# Side-chain swaps in an antibody Fv against a DUF2188 protein

The target is a DUF2188 domain-containing protein from Sphingomonadales.

Target sequence: MTKTLPPKLPHARYIVLHHDGAWKINLNNSYYGPFATQAAAVESATATARQASEGGYPASVLLMKGTEFETLWTSEAA

Starting Fv, numbered sequentially along each chain: VH: QVQLVQSGAEVKKPGASVKVSCKASGYTFIMFAIHWVRQAPGQGLEWMGYIETHNGEPKYNEKFKGKATMTSDTSASTAYMELSSLRSDDTAVYYCARELLEGYYMDYWGQGTTVTVSS VL: DIVMTQSPSTLSASVGDRVTITCKASQSVSRYLAWYQQKPGKAPKLLISDASYLRSGVPSRFSGSGSGTEFTLTISSLQPDDFATYFCQQHYNDTYTFGQGTKLEIK

In silico complex, binder last:
Amino acid sequence: MTKTLPPKLPHARYIVLHHDGAWKINLNNSYYGPFATQAAAVESATATARQASEGGYPASVLLMKGTEFETLWTSEAA
Amino acid sequence: QVQLVQSGAEVKKPGASVKVSCKASGYTFIMFAIHWVRQAPGQGLEWMGYIETHNGEPKYNEKFKGKATMTSDTSASTAYMELSSLRSDDTAVYYCARELLEGYYMDYWGQGTTVTVSS
Amino acid sequence: DIVMTQSPSTLSASVGDRVTITCKASQSVSRYLAWYQQKPGKAPKLLISDASYLRSGVPSRFSGSGSGTEFTLTISSLQPDDFATYFCQQHYNDTYTFGQGTKLEIK
């Protein structure tokens, strides 16, 4: 019997945050990094999100500030 | 620009091992999985598995468990696949390919590495 | 195991023809299907993802359709550059299976 995994998320959210002393990107509860600066993490997240959008997956980049999120980029702005 | 450059052709005897490398450039290596796909002479494409580059965790096609070992070196932006106990039917072109972890499609491919196993 | 079966295995056609290649899955793969083009001595090139999403830089004469178990790749007006082998590939359920390929030859 083949088990069906949950569908992939319809919208890829790349969350840039400071975690365990380093800048990282969170995607689907996984952490990617470390990045030396916020700017480096944002640049990487945005470049990656654009590639996801080109593959047909709406995407956004969010910056986590405390308990709030700021949207830095989204494919849906078009 | 995204590029995957693989190591050169290999000729091996049965029973030997081979390690193929796949060096990535032009993107953030840890944000994309690396797949390995083989193509025997005159045959179709066969998925072998992938490695999640951010944590080094591989997933294998069951057919290749015990035959292939997939690793990565994030500091070198390079993925590796080692094939053990080579047989003549392991003769093929071996490709690496990039996949966005959310995307599940292989958008950029290496040029391929020909491995020839002959007695 | 999800088995992907392409038909036909070989297709002969002329420049200007409309051609259709089919791919059938042994069980539903939803819309998680890609099409690749491969020319001799070259790596495969991704043409279509998610059954119907045409990749950037791929000519608009290529289109894909289908969902579930049956998918088609269509070339509306065949050009000389299109003679190649075409593969479908499912990417459902964290598994990746290719069809056996369809060789498109000049008639």
């Amino acid at each position: 019997m083949t088990k069906t995994l949950p569908p992939k998320l319809p919208h890829a959210r790349y969350i840039v945050l400071h975690h365990d002393g380093a800048w990282k990107i969170n995607l689907n509860n996984s952490y990617y990094g470390p990045f030396a600066t916020q700017a480096a993490a944002v640049e990487s997240a945005t470049a990656t999100a654009r590639q996801a959008s080109e593959g047909g997956y709406p995407a956004s980049v969010l910056l986590m500030k405390g308990t709030e999120f700021e949207t830095l980029w989204t494919s849906e702005a078009a | 620009q995204v590029q995957l450059v693989q190591s050169g052709a290999e000729v091996k005897k049965p029973g030997a091992s081979v390690k193929v490398s796949c060096k990535a450039s032009g993107y953030t290596f840890i944000m994309f999985a690396i797949h390995w796909v083989r193509q025997a002479p005159g045959q179709g494409l066969e998925w072998m598995g992938y490695i999640e580059t951010h944590n080094g965790e591989p997933k294998y096609n069951e057919k290749f468990k015990g035959k292939a070992t997939m690793t990565s070196d994030t500091s070198a932006s390079t993925a590796y696949m080692e094939l053990s106990s080579l047989r003549s039917d392991d003769t093929a072109v071996y490709y690496c390919a990039r996949e966005l972890l959310e995307g599940y499609y292989m958008d950029y491919w290496g040029q391929g590495t020909t491995v020839t196993v002959s007695s | 195991d999800i088995v992907m079966t392409q038909s036909p295995s070989t297709l002969s056609a002329s420049v200007g023809d409309r051609v259709t290649i089919t791919c059938k899955a042994s069980q539903s793969v939803s819309r998680y299907l890609a099409w690749y083009q491969q020319k001799p001595g070259k790596a495969p090139k991704l043409l279509i993802s998610d059954a119907s999403y045409l990749r950037s830089g791929v000519p608009s004469r290529f289109s894909g359709s289908g969902s579930g178990t049956e998918f088609t790749l269509t070339i509306s007006s065949l050009q000389p550059d299109d003679f190649a082998t075409y593969f479908c590939q499912q990417h459902y359920n964290d598994t990746y299976t290719f069809g056996q390929g369809t060789k498109l030859e000049i008639k």

All structures and effects described here come from computation, not from experiment.

## Round 1: VH Y to F at position 105

It would seem that this CDR-H3 swap leaves predicted affinity much higher. The tyrosine lies against target Y57, whereas the phenylalanine, lacking the hydroxyl, meets target G55. Elsewhere, VL Y92 and D94 gain backbone hydrogen bonds to target L5 and K3, while VH E102 loses its bond to target N28. The benefit may therefore come partly from a better fit to the target's N-terminal segment. This variant becomes the current lead.

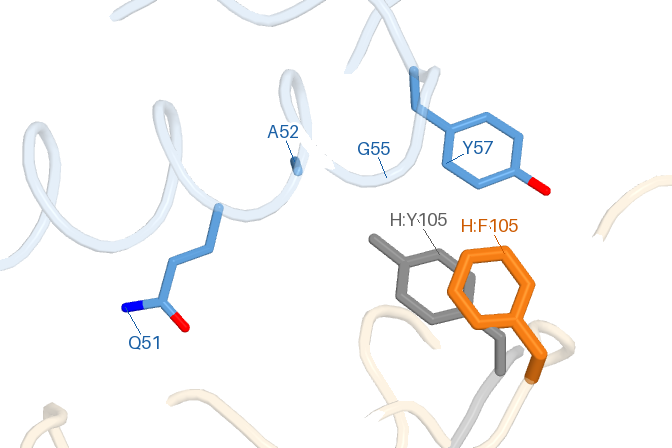
VH Y to F at position 105, with the old side chain gray, the new one orange, and target Q51, A52, G55 and Y57 blue. Only one of the repeated predictions is pictured each time, with dashes for its possible hydrogen bonds; the discussion ignores those that don't recur across predictions.

## Round 2: VH F to Y at position 32

On this prediction, the CDR-H1 swap would make binding weaker. The ring still rests on target T48, and the added hydroxyl bonds to target Q51 in the same helix. VL R55 also reaches target G55, but VL Y92 and D94 lose contacts along target K3 to L5. Those distant losses plausibly outweigh the local gain, and the swap is set aside.

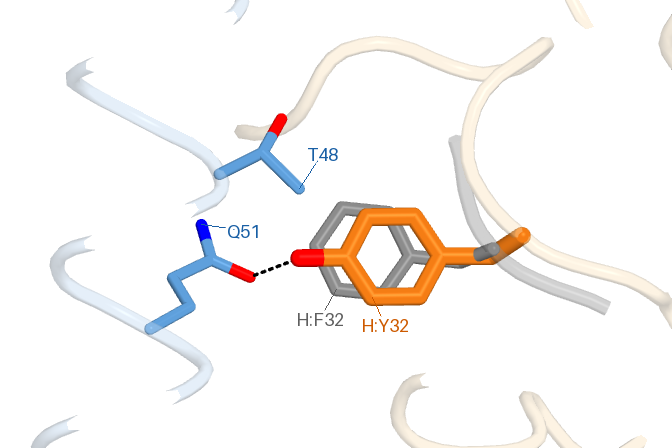
VH F to Y at position 32, beside target T48 and Q51.

## Round 3: VH R to H at position 98

The histidine variant is predicted to lose much of its affinity. At the base of CDR-H3, arginine hydrogen-bonds to target Q51; with histidine there, the Fv cannot be placed reliably on the target. The shorter, mostly neutral side chain may be unable to reach that glutamine. The current lead stands.

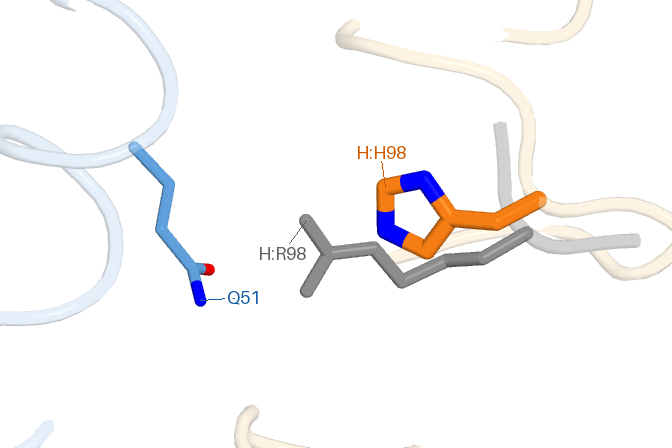
VH R to H at position 98, with target Q51.

## Round 4: VH Y to V at position 104

It would seem that this CDR-H3 swap leaves computed affinity about where it was. Tyrosine touches target K8 and Y57, while the smaller valine keeps only Y57. New contacts from VH F32 to target Q51 and VL R55 to target G55 may offset this and further losses at VL Y53 and Y92. The tyrosine is retained.

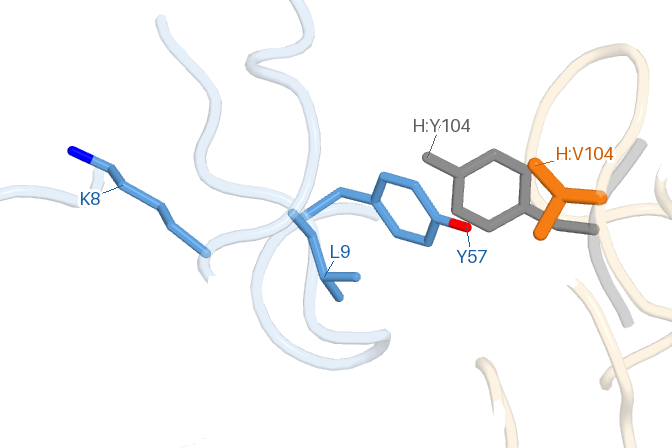
VH Y to V at position 104, near target K8, L9 and Y57.

## Round 5: VH P to T at position 58 and E to G at position 102

On this prediction, the paired swaps would weaken binding. VH position 58, in CDR-H2, has no persistent target contact with either residue, and glycine in CDR-H3 removes only a glancing touch on target P6. The contacts do not explain the decline, and neither swap is kept.

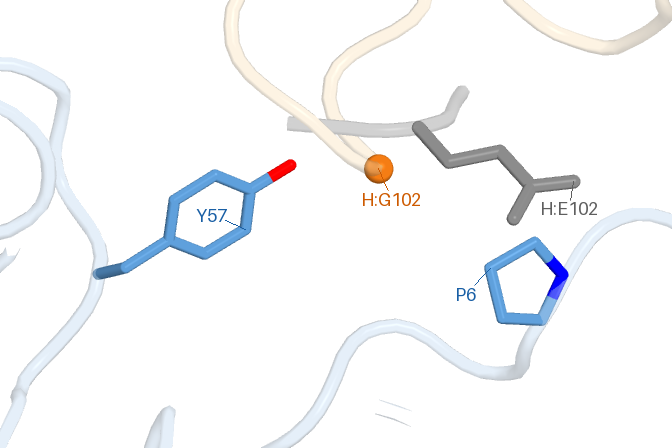
VH E to G at position 102, with target P6 and Y57.

## Round 6: VL H to Q at position 91 and Y to W at position 92

This CDR-L3 variant is expected to keep roughly the affinity of the current lead. The backbone hydrogen bond from VL H91 to target K8 disappears, and the glutamine only grazes target L5. Tryptophan preserves the tyrosine's contact with target T4 and its backbone bond to target L5. VH L101 shifts from target Y57 to target Y32, and VH E102 picks up target A12 and Y57. The changes appear to balance, and neither swap is carried forward.

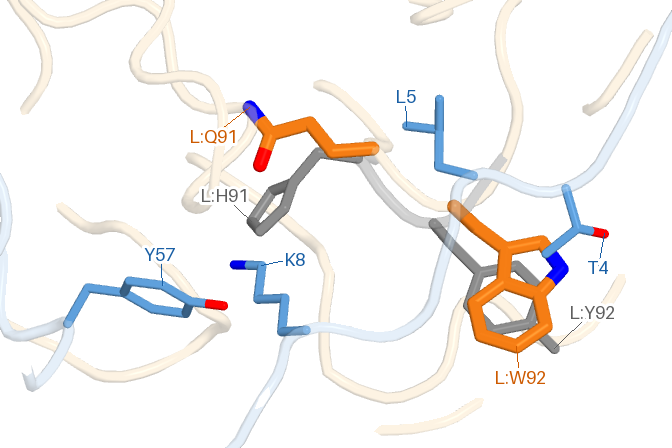
VL H to Q at position 91 and Y to W at position 92, among target T4, L5, K8 and Y57.

## Round 7: VH I to T at position 30

It would seem that this CDR-H1 swap leaves modelled affinity far lower. Isoleucine sits against target Y32 and G33, whereas the threonine variant yields no dependable bound structure. A smaller, more polar side chain probably covers this aromatic and glycine surface poorly. The isoleucine stays.

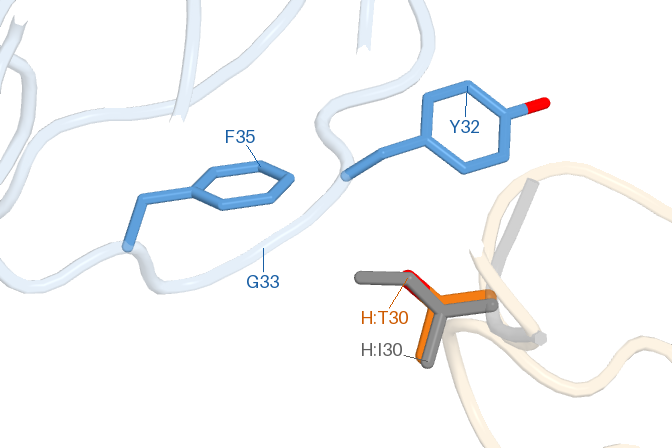
VH I to T at position 30, beside target Y32, G33 and F35.

## Round 8: VL Y to S at position 53

On this prediction, the CDR-L2 swap would make binding weaker. Tyrosine lies over target G55 and G56, where the absence of side chains likely lets a flat ring approach the backbone. Serine makes no lasting contact, and VL Y92 also lets go of target T4 and L5. The current lead is unchanged.

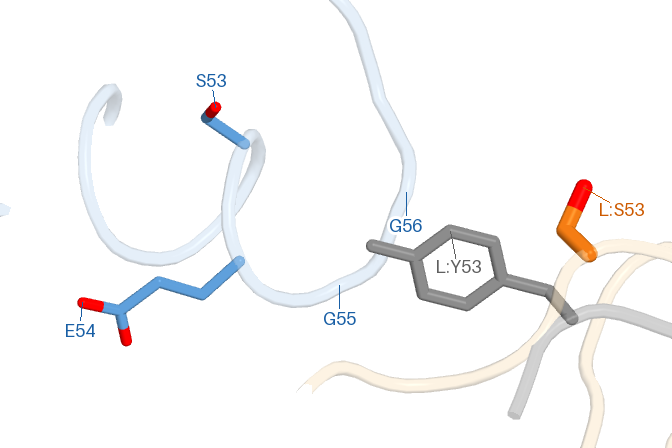
VL Y to S at position 53, alongside target S53 to G56.

## Round 9: VH L to H at position 101 and VL H to Y at position 91

The double variant is predicted to gain affinity. In CDR-H3, leucine contacts target Y57, while histidine settles against target L27 and Y32. In CDR-L3, a backbone hydrogen bond to target K8 gives way to tyrosine packing against that lysine. VL D50 also gains a salt bridge with target K8, and VH Y104 a hydrogen bond to the backbone of target P6. Ring packing and charge pairing may both help, but neither swap can be credited alone. Both enter the current lead.

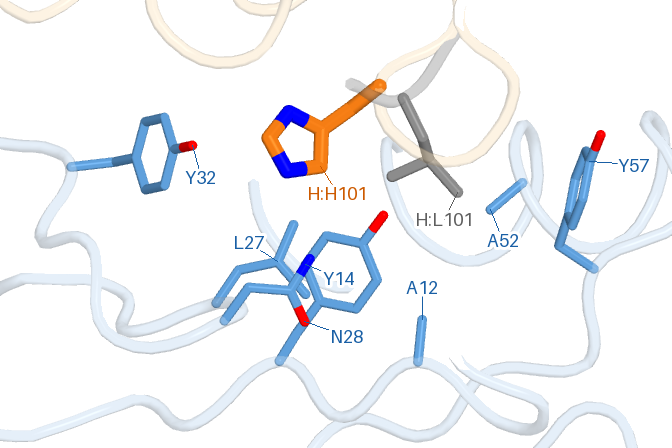
VH L to H at position 101, with target residues including Y14, L27, Y32 and Y57.

## Round 10: VH R to N at position 98

It would seem that asparagine leaves predicted affinity much lower. The arginine bonds to target Q51, and without it no credible complex emerges. Asparagine can donate hydrogen bonds too, so length or charge is probably what is missing. The swap is dropped.

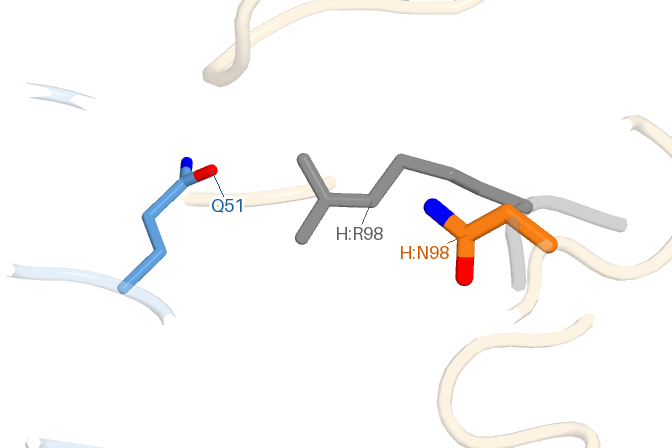
VH R to N at position 98, with target Q51.

## Round 11: VH R to H at position 98

On this prediction, histidine would again make binding far weaker. As in round 3, replacing the partner of target Q51 leaves the binding mode unresolved. The swaps adopted since then evidently do not compensate, and the arginine remains.

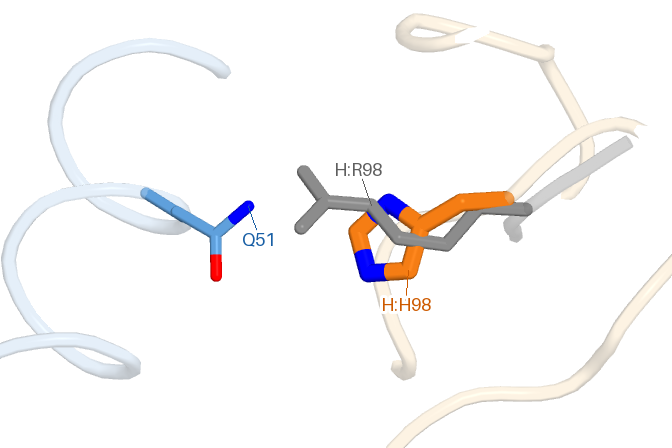
VH R to H at position 98, near target Q51.

## Round 12: VH H to I at position 54

This CDR-H2 variant is expected to suffer a large loss of affinity. Both residues contact target Y32. Nearby, VH I30 loses target F35, while VH H101 gains a hydrogen bond to target Y14. These small shifts do not explain so large a drop, although a flat imidazole may suit the target's tyrosine better than a branched chain does. The histidine is kept.

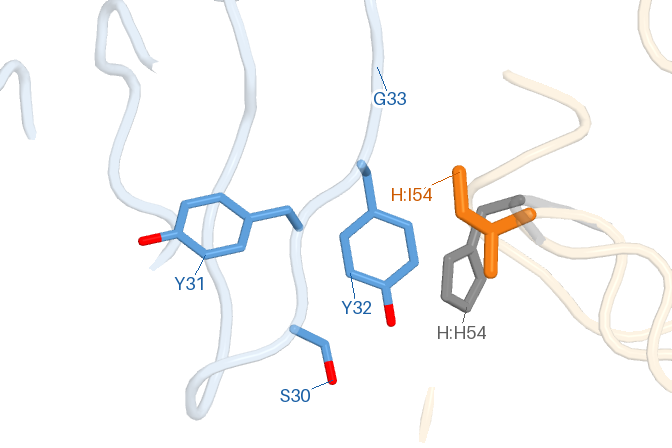
VH H to I at position 54, alongside target S30 to G33.

## Round 13: VL Y to W at position 92

It would seem that this swap on its own leaves computed affinity essentially where it was. Either ring rests on target T4, and the hydrogen bond to target L5 runs between backbones, which may explain the tolerance. VH H101 gains a bond to target Y32 without clear benefit. The current lead keeps its tyrosine.

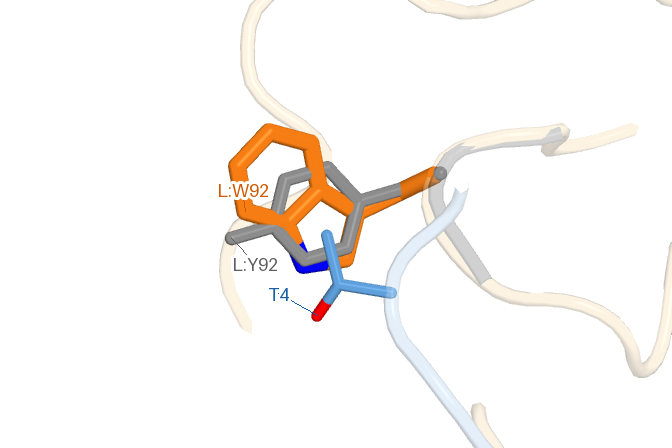
VL Y to W at position 92, beside target T4.

## Round 14: VH F to Y at position 32

On this prediction, the swap would make binding stronger. As in round 2, the ring stays on target T48 and the hydroxyl bonds to target Q51, but this time the CDR-L3 contacts survive. VH L100 also reaches target Q51, and VH H101 gains hydrogen bonds to target Y14 and Y32. The swaps from round 9 are the only difference between the backgrounds, so they presumably let the hydroxyl fit without a cost elsewhere. The variant becomes the current lead.

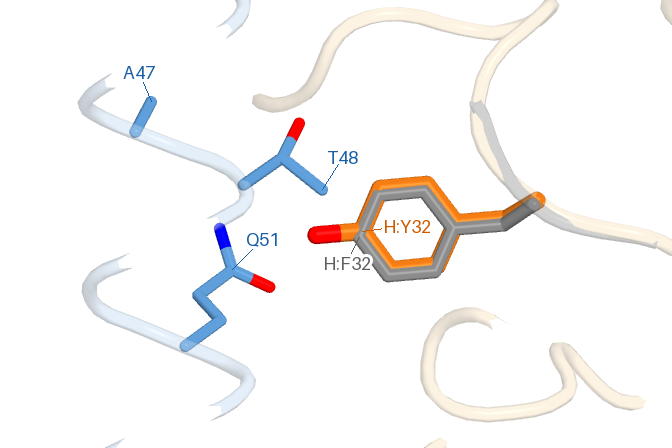
VH F to Y at position 32, with target A47, T48 and Q51.

## Round 15: VH H to N at position 54 and G to P at position 103

This variant is predicted to lose a great deal of affinity. Asparagine keeps the contact with target Y32 and adds a hydrogen bond to the backbone of target Y31. In CDR-H3, proline presses against target K8 and Y57, but the glycine's backbone bond to K8 is gone. VH L100 loses target Q51 and Y57, and VH H101 loses target L27. Proline is rigid and lacks a backbone NH, so it may distort the loop, though the effects of the swaps cannot be separated. Neither is adopted.

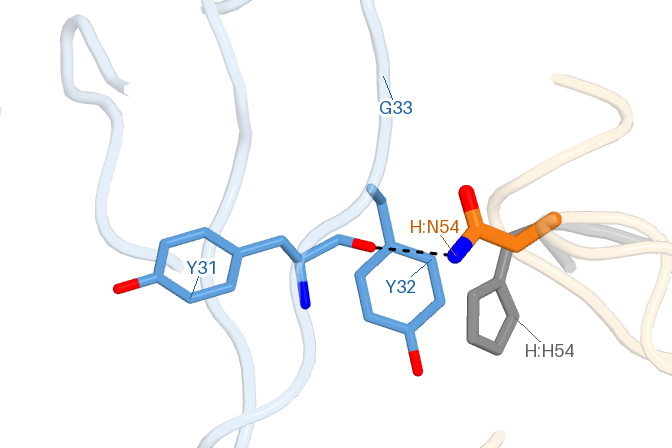
VH H to N at position 54, beside target Y31, Y32 and G33.

## The final design

The best design is that of round 14, with predicted binding far stronger than at the start. In VH it carries F to Y at position 32, L to H at position 101 and Y to F at position 105; in VL, H to Y at position 91. Its interface is modelled with confidence.

Final sequence: VH: QVQLVQSGAEVKKPGASVKVSCKASGYTFIMYAIHWVRQAPGQGLEWMGYIETHNGEPKYNEKFKGKATMTSDTSASTAYMELSSLRSDDTAVYYCARELHEGYFMDYWGQGTTVTVSS VL: DIVMTQSPSTLSASVGDRVTITCKASQSVSRYLAWYQQKPGKAPKLLISDASYLRSGVPSRFSGSGSGTEFTLTISSLQPDDFATYFCQQYYNDTYTFGQGTKLEIK

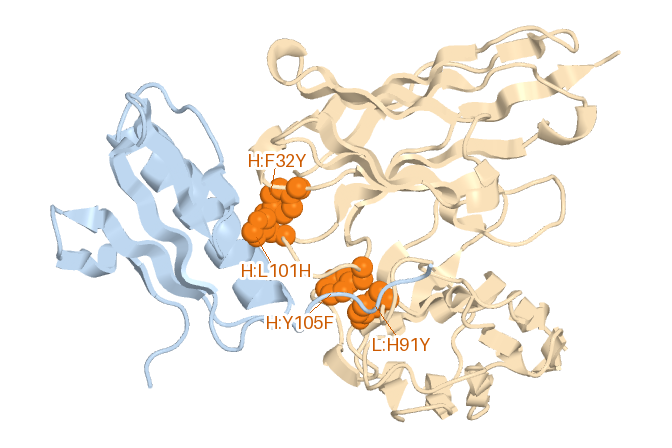
The whole final complex, with the target pale blue, the binder pale orange and side chains that differ from the start as orange spheres.

## What the target wants from a binder

Along the target's helix, the predictions favor hydrogen-bonding side chains: VH T28 for S44, and VH R98 and Y32 for Q51, with VH L100 packed alongside. The tyrosine helps only in the background containing VH H101 and VL Y91. Around target Y14, I25, L27, Y32 and F35, the preferred arrangement is hydrophobic VH I30 and M31 together with histidine rings at VH positions 54 and 101.

For the target loop from G55 to Y57, the predictions favor aromatic rings: tyrosine at VL position 53 and phenylalanine at VH position 105, which rests on target Y57 in the final model. Acidic VL D50 links target Y57 and K8. The target's N-terminal segment is held through backbone hydrogen bonds involving VL Y92 and D94 and VH G103 and Y104. There is some latitude here, since tryptophan at VL position 92 and valine at VH position 104 are about neutral where tried.

The predictions argue against shortening VH R98, putting a small polar residue in place of VH I30 or VL Y53, and exchanging VH H54 for isoleucine. They also disfavor the paired swaps that place glycine at VH position 102 or proline at VH position 103. A new hydrogen bond appears worthwhile only when the rest of the interface stays in place.